Client: How does a nanobody grip a site on this thioesterase where oily and aromatic helix side chains lie beside a strand carrying charged residues?

Consultant: It has to cover the greasy surface while satisfying the polar groups around it. Every structure and change in binding here is a prediction, not a measurement.

Client: The target sequence is: MAADERGLVHGGFVFGLADYAAMLAVNDPNVVLGGAETRFLKPVRVGERLEARARIEETDGRKSRVKVEVLRDSEAVMTGTFSCFTLDRHVFDRP

The starting nanobody is: QVQLQESGGGLVQAGGSLRLSCAASGSTSSIKIMGWYRQAPGKEREQVAGITSDGSAVYADSVKGRFTISRDNDTVYLQMNSLKPEDTAVYYCAADLEFRGSGRPEPDYWGQGTQVTVSS

The predicted pose of the binder on its target:
Amino acid sequence: MAADERGLVHGGFVFGLADYAAMLAVNDPNVVLGGAETRFLKPVRVGERLEARARIEETDGRKSRVKVEVLRDSEAVMTGTFSCFTLDRHVFDRP
Amino acid sequence: QVQLQESGGGLVQAGGSLRLSCAASGSTSSIKIMGWYRQAPGKEREQVAGITSDGSAVYADSVKGRFTISRDNDTVYLQMNSLKPEDTAVYYCAADLEFRGSGRPEPDYWGQGTQVTVSS
Repeated sequence: MAADERGLVHGGFVFGLADYAAMLAVNDPNVVLGGAETRFLKPVRVGERLEARARIEETDGRKSRVKVEVLRDSEAVMTGTFSCFTLDRHVFDRP
Repeated sequence: QVQLQESGGGLVQAGGSLRLSCAASGSTSSIKIMGWYRQAPGKEREQVAGITSDGSAVYADSVKGRFTISRDNDTVYLQMNSLKPEDTAVYYCAADLEFRGSGRPEPDYWGQGTQVTVSS
């Protein structure tokens, strides 16, 4: 868990956990993140344990809109809506 | 190499509880995430919970508030409360050596699986 010298955890770690949860919710080998709208609600300290939960709210063709919450002690520290796309092949195998 | 051994599965009445355990052995220091997957008959395997080496957790929406993942060194636990018939599945422990940036996570190592059956 990356943090600064005062023990403030990098927002990138919290986002990465949220993204991981979103990819799991879509559960497709060729899912990629197309975009995200997030709010960082509370700072996180080194040693705090986080809990990410994701739910697909809507699927329209290849696009899935996934709601994610990252919690500490049942309190949201980050929320977001992740726009995920399921591709027909790995993104690096596309023309 | 990593070896994973599950235990704790069984038959339980709806509303009951079970605790699954997964002991990891071998080159365990390289593990980034351990977790639990399940596969019900005729369905795709899905992750129900995962835990990072620093103790942060991920849960599927279908089990939030009922299942708790935890770890003690190289042993990971899944406490399953308020069990429903829909939770009936083979539960697999899994370990992932990296935090993947695309695609559903594909664990590098799997356990043999333990059956959980929830009857009405």

Consultant: Numbering runs sequentially along each chain, not by an antibody scheme. The binder's CDR2 loop pairs with the target's strand at Leu50 and Ala52, while CDR3 covers the helix around Tyr20 and reaches the Asn27 loop.

Client: What do T52S in CDR2 and F99Q in CDR3 do?

Consultant: Predicted affinity falls sharply. Thr52 only grazed the target's Leu17, while Phe99 lay against Gly16 and Tyr20. Polar glutamine may suit that patch poorly, but the variant has no reliable pose to inspect.

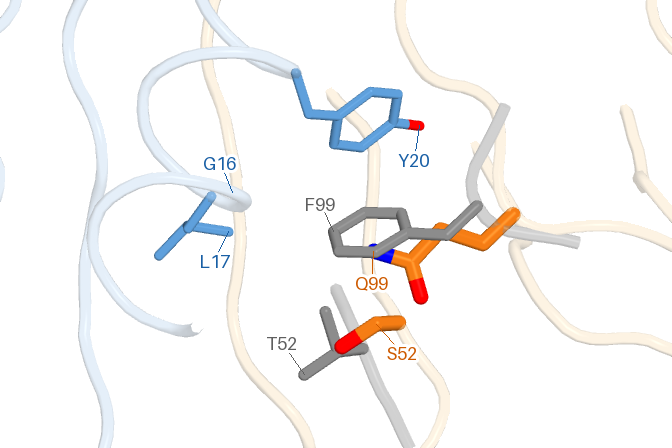
F99Q and T52S near the target's Gly16, Leu17 and Tyr20, with old side chains gray, new ones orange and target residues blue. Dashes in these pictures mark polar contacts in a single prediction; the text follows the consensus of the predictions, so the two can differ.

Client: And F99Y with R104K, both in CDR3?

Consultant: They are expected to hurt. Arg104 hydrogen-bonded to the backbone of the target's Asn27 and rested along Asp28 and Pro29. Lysine keeps the charge without the flat guanidinium, and tyrosine adds a hydroxyl. With placement uncertain, either could be responsible.

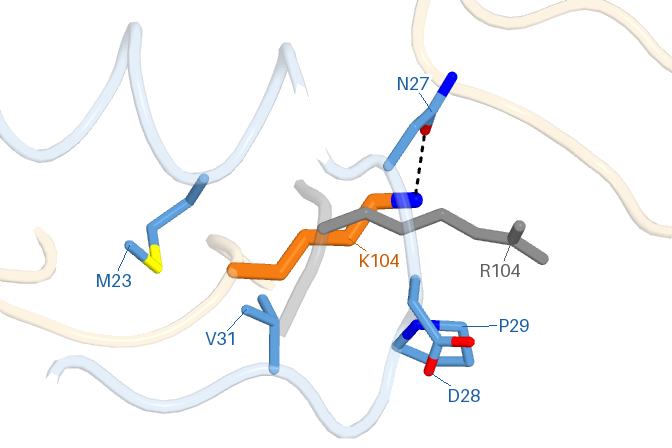
R104K beside the target's Asn27, Asp28 and Pro29.

Client: How about V58I in CDR2 with P105K in CDR3?

Consultant: That is a predicted loss, with no dependable pose. Val58 nestled against the target's Leu17, Tyr20 and Ala21, and Pro105 against Tyr20 and Leu24. A flexible, charged lysine seems a poor substitute on that oily surface.

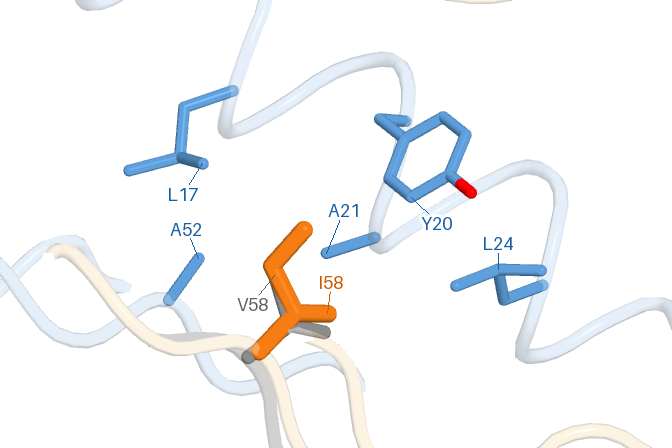
V58I among the target's Leu17, Tyr20 and Ala21.

Client: What of I33L in CDR1, together with Y59R, G103N and R104F?

Consultant: The modelled interface deteriorates. Leu33 of the binder keeps the contact with Tyr20, but Arg59 loses tyrosine's backbone bonding to the target's Ala52 and brings positive charge near Arg53. Phe104 meets Leu24 and Pro29 but drops the Asn27 bond, and Asn103 finds no steady partner. Framework contacts shift too, so the cause is unclear.

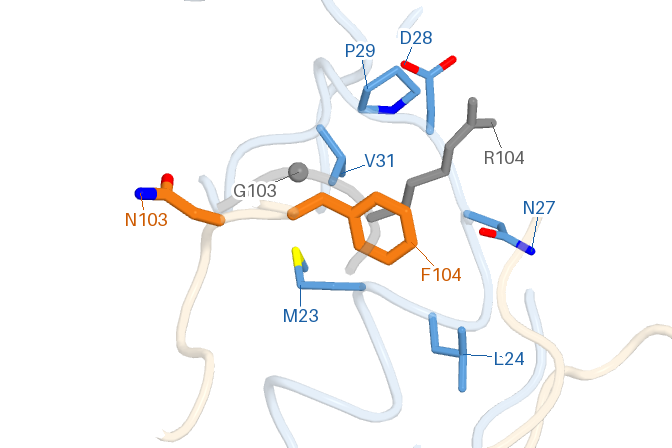
R104F and G103N near the target's Leu24, Asn27 and Pro29.

Client: Suppose Y59R comes with D54L, F99L and P105G?

Consultant: A large predicted loss follows, and the pose is unresolved. Asp54 had only brushed the target. Arginine may again be repelled by the target's Arg53, while glycine removes the proline ring that covered Tyr20 and Leu24.

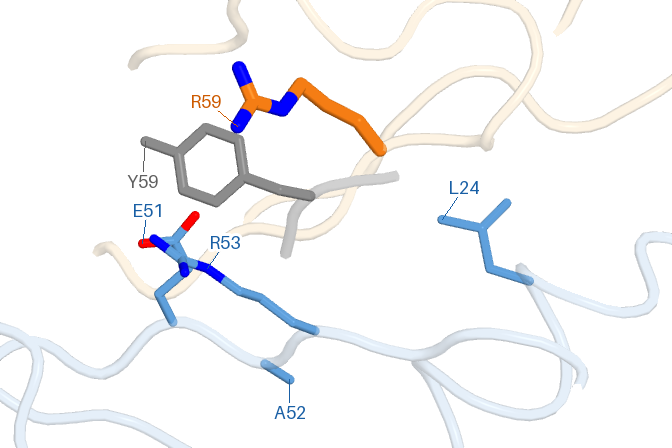
Y59R near the target's Glu51, Ala52 and Arg53.

Client: And I33R, Y59P, G101S and P105N?

Consultant: These are expected to hurt badly. No credible pose emerges, but both Ile33 and Pro105 give way to polar residues beside the target's Tyr20. Proline at 59 also lacks the backbone NH that strand pairing can use.

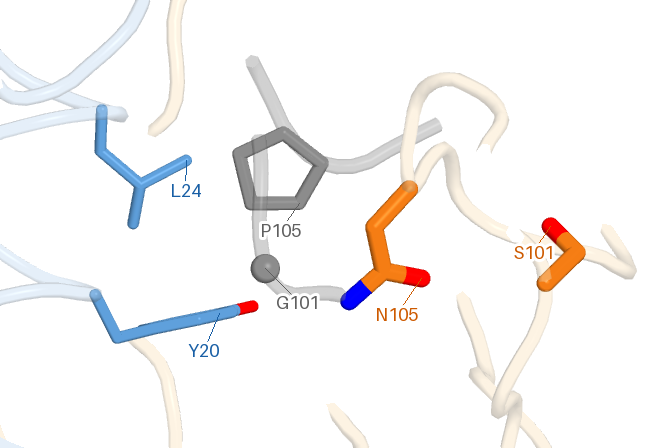
P105N and G101S, overlaid on the earlier pose, with the target's Tyr20 and Leu24.

Client: What happens with S56N and A57T in CDR2?

Consultant: Predicted affinity rises sharply, and this becomes the running best. Asn56 keeps serine's hydrogen bond to the target's Leu50 backbone and also reaches Leu17. Thr57 preserves the pairing with Leu50 and Ala52, and the binder's Gln47 gains a bond to Tyr20. Threonine's liking for strands may contribute, though the two mutations cannot be separated.

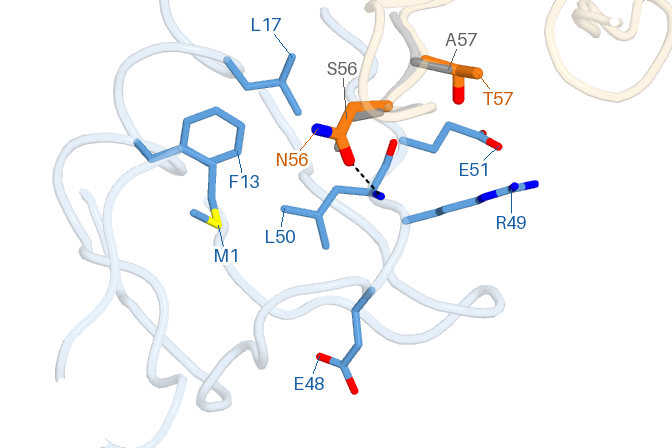
S56N and A57T near the target's Leu17, Leu50 and Glu51.

Client: From there, N56V, T57W, G103Y and R104L?

Consultant: The predicted loss is large. Valine and leucine cannot make the side-chain hydrogen bonds available to Asn56 and Arg104, near the target's Leu50 and Asn27, and two bulky rings need room. That is inference, since the pose is uncertain.

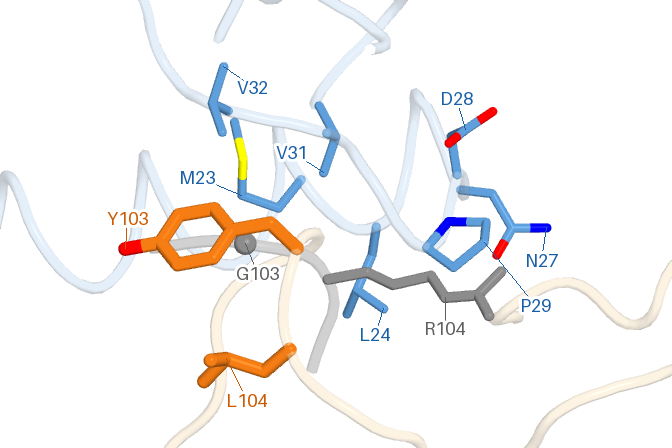
R104L and G103Y, overlaid on the earlier pose, near the target's Asn27, Pro29 and Val31.

Client: What about G55S with N56K?

Consultant: Predicted affinity drops steeply, with no trustworthy placement. Gly55 skimmed the target's Arg49 and Leu50. Lysine at 56 may bring unwelcome charge to the leucines that asparagine touched, or serine may strain the turn.

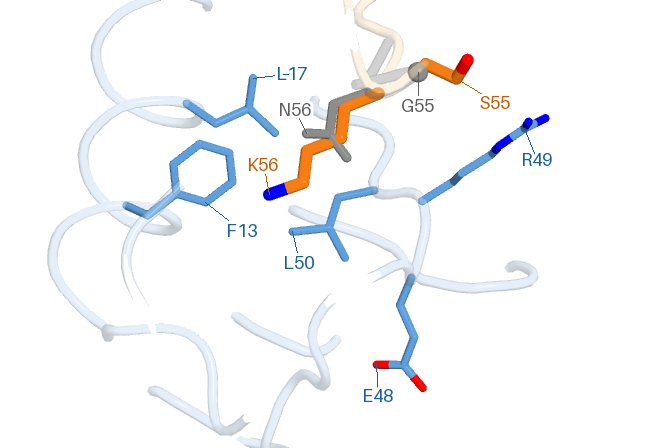
N56K and G55S, overlaid on the earlier pose, near the target's Leu17, Arg49 and Leu50.

Client: And N56M with F99L?

Consultant: The modelled interface deteriorates greatly. Met56 touches the target's Met1, Leu17 and Leu50 but loses the hydrogen bond to Leu50, although the binder's Thr57 gains one there. Leu99 keeps phenylalanine's partners, Gly16 and Tyr20. Extra oily contact apparently does not suffice.

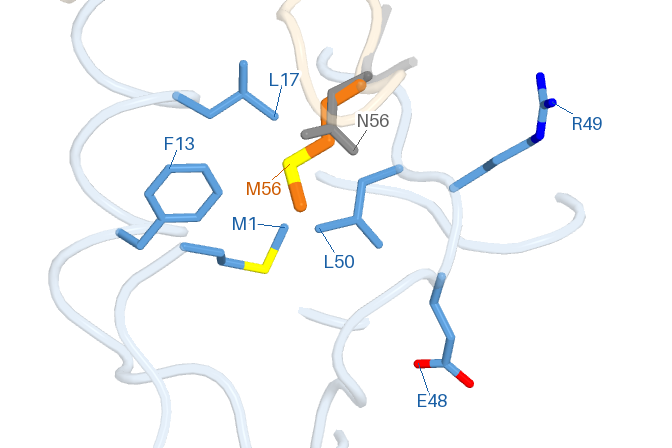
N56M among the target's Met1, Leu17 and Leu50.

Client: How do G55N, N56I, Y59F and G103S fare?

Consultant: They bring a heavy predicted loss. Ile56 adds the target's Met1 and Phe13 but gives up the Leu50 bond, and Phe59 stays against Glu51 without pairing to Ala52. Asn55 and Ser103 remain peripheral. Weaker strand pairing may outweigh the new bonds from the binder's Ser102 to Asp19.

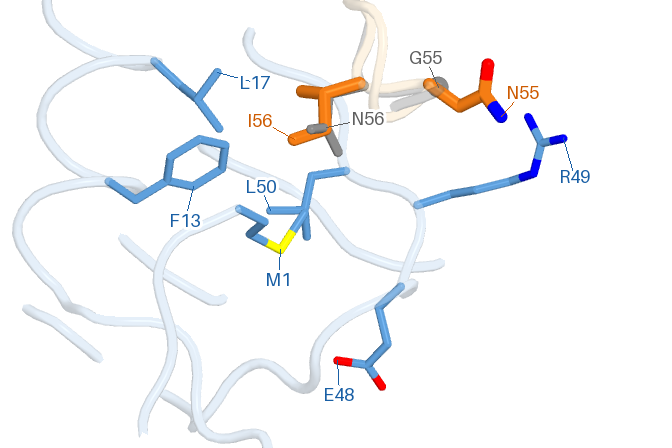
N56I and G55N near the target's Phe13, Leu17 and Leu50.

Client: What if I33R, D54E, G101D and G103K go in together?

Consultant: They are expected to hurt severely, and no settled pose appears. Arginine replaces an oily contact with the target's Tyr20. Gly101 lay near Asp19, which could repel an aspartate, and Gly103 near nonpolar Met23 and Val31, unpromising neighbours for lysine.

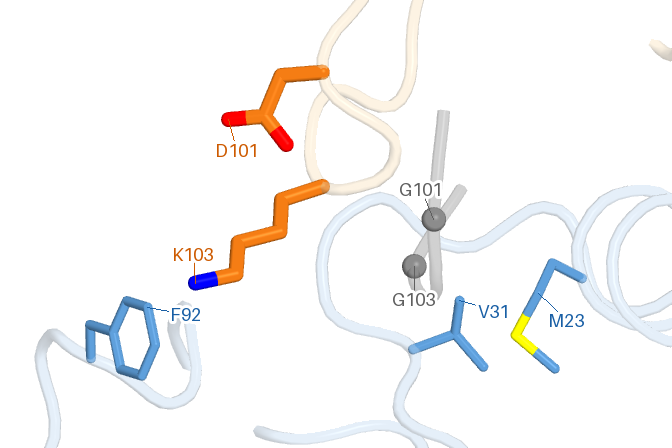
G101D and G103K, overlaid on the earlier pose, with the target's Met23, Val31 and Phe92.

Client: And V58I, Y59L, R104K and P105R?

Consultant: Predicted affinity falls a long way. Ile58 and Leu59 keep their predecessors' contacts, with Ile58 adding the target's Leu17. But Lys104 loses the Asn27 bonds and merely grazes Pro29, Arg105 leaves Tyr20 and Leu24, and the binder's Gln47 loses its Tyr20 bond. CDR3 looks the likelier cause.

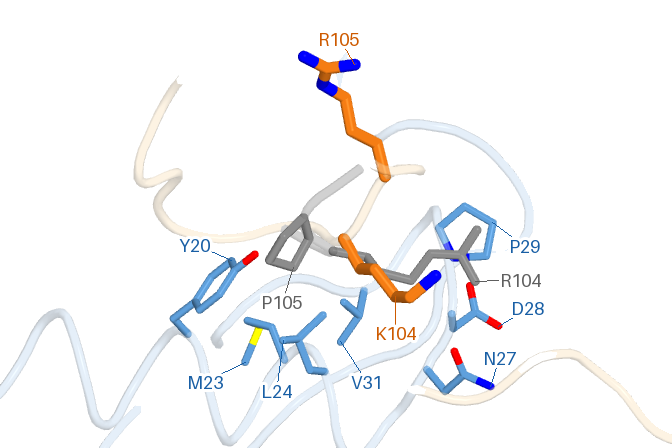
R104K and P105R near the target's Tyr20, Leu24, Asn27 and Pro29.

Client: What comes of D54G, F99P, G103W and R104P?

Consultant: The outcome is a large predicted loss, without a reliable pose. The side chains that met the target's Tyr20 and Asn27 both become proline, which could also bend CDR3 out of shape.

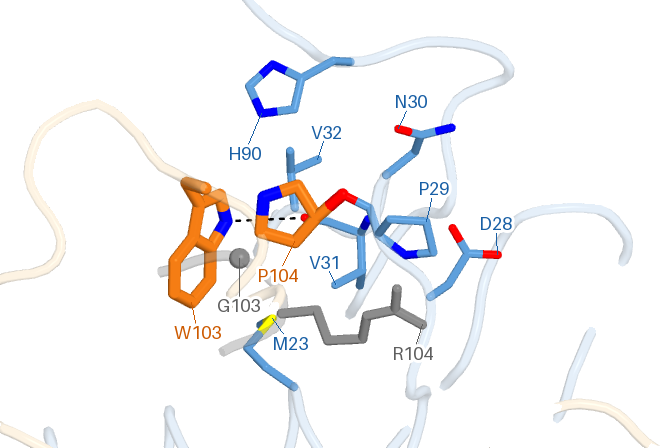
R104P and G103W near the target's Met23, Pro29 and Val31.

Client: How about K32Q, F99M, S102G and G103S?

Consultant: The modelled interface improves, giving a new running best. Met99 stays on the target's Tyr20 and trades Gly16 for Leu17. Ser102 had no steady partner, whereas Gly102 bonds through its backbone to the target's Asp19 and Leu33, perhaps because glycine lets the loop bend closer. Gln32 makes no lasting contact and Ser103 hardly any. No mutation can be credited alone.

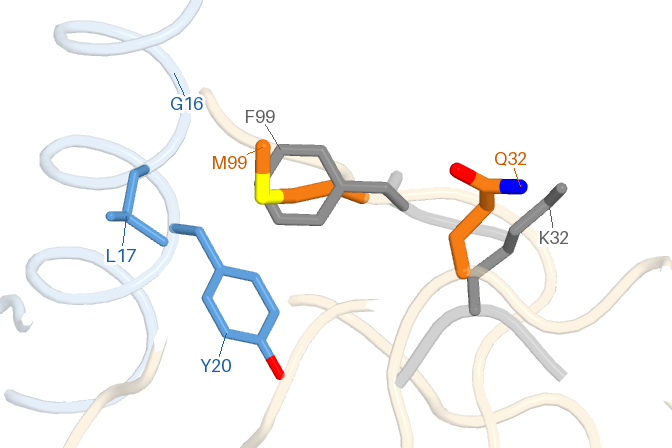
F99M and K32Q, with the target's Gly16, Leu17 and Tyr20.

Client: And the reversions N56S and M99F?

Consultant: Together they give a predicted loss. Ser56 keeps the bond to the target's Leu50 but leaves Leu17, and the binder's Asp54 loses its bond to Met1. Phe99 touches more than methionine did, adding Phe13 and Gly16, so contact area alone does not explain it.

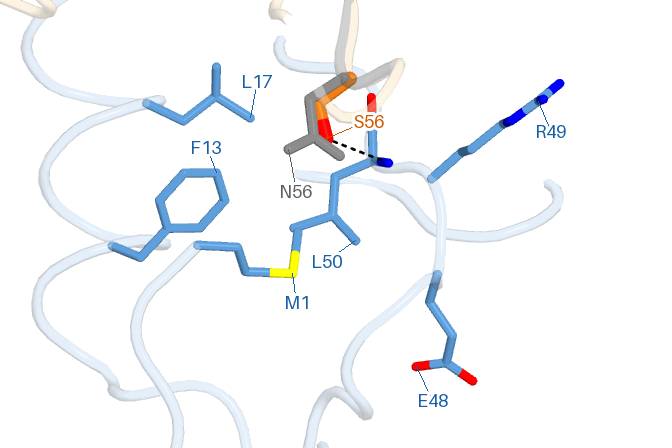
N56S near the target's Met1, Leu17 and Leu50.

Client: Which design comes out on top?

Consultant: The one carrying S56N and A57T plus K32Q, F99M, S102G and G103S. Its interface is modelled with confidence, and its predicted affinity is far above the start's.

Its sequence is: QVQLQESGGGLVQAGGSLRLSCAASGSTSSIQIMGWYRQAPGKEREQVAGITSDGNTVYADSVKGRFTISRDNDTVYLQMNSLKPEDTAVYYCAADLEMRGGSRPEPDYWGQGTQVTVSS

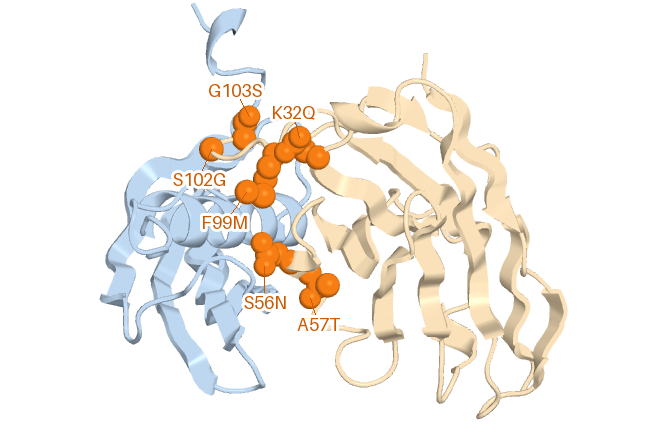
The whole final complex, with the target pale blue, the binder pale orange and side chains differing from the start as orange spheres.

Client: So what does this target want from a binder?

Consultant: The predictions favor CDR2 paired with the target's strand through Thr57 and Tyr59, with Asn56 both bonding to Leu50 and touching Leu17. They favor nonpolar cover for the target's Tyr20 and its neighbours, from the binder's Ile33, Val58, Met99 and Pro105. In CDR3 they also favor Arg104 against the target's Asn27 loop, and a flexible Gly102 offering its backbone to Asp19 and Leu33.

They disfavor oily or positive residues at binder position 56, arginine at 59 near the target's Arg53, charge at 33 or 105, and replacing Arg104, even with lysine. Every round combines mutations, so each single-position preference remains an inference.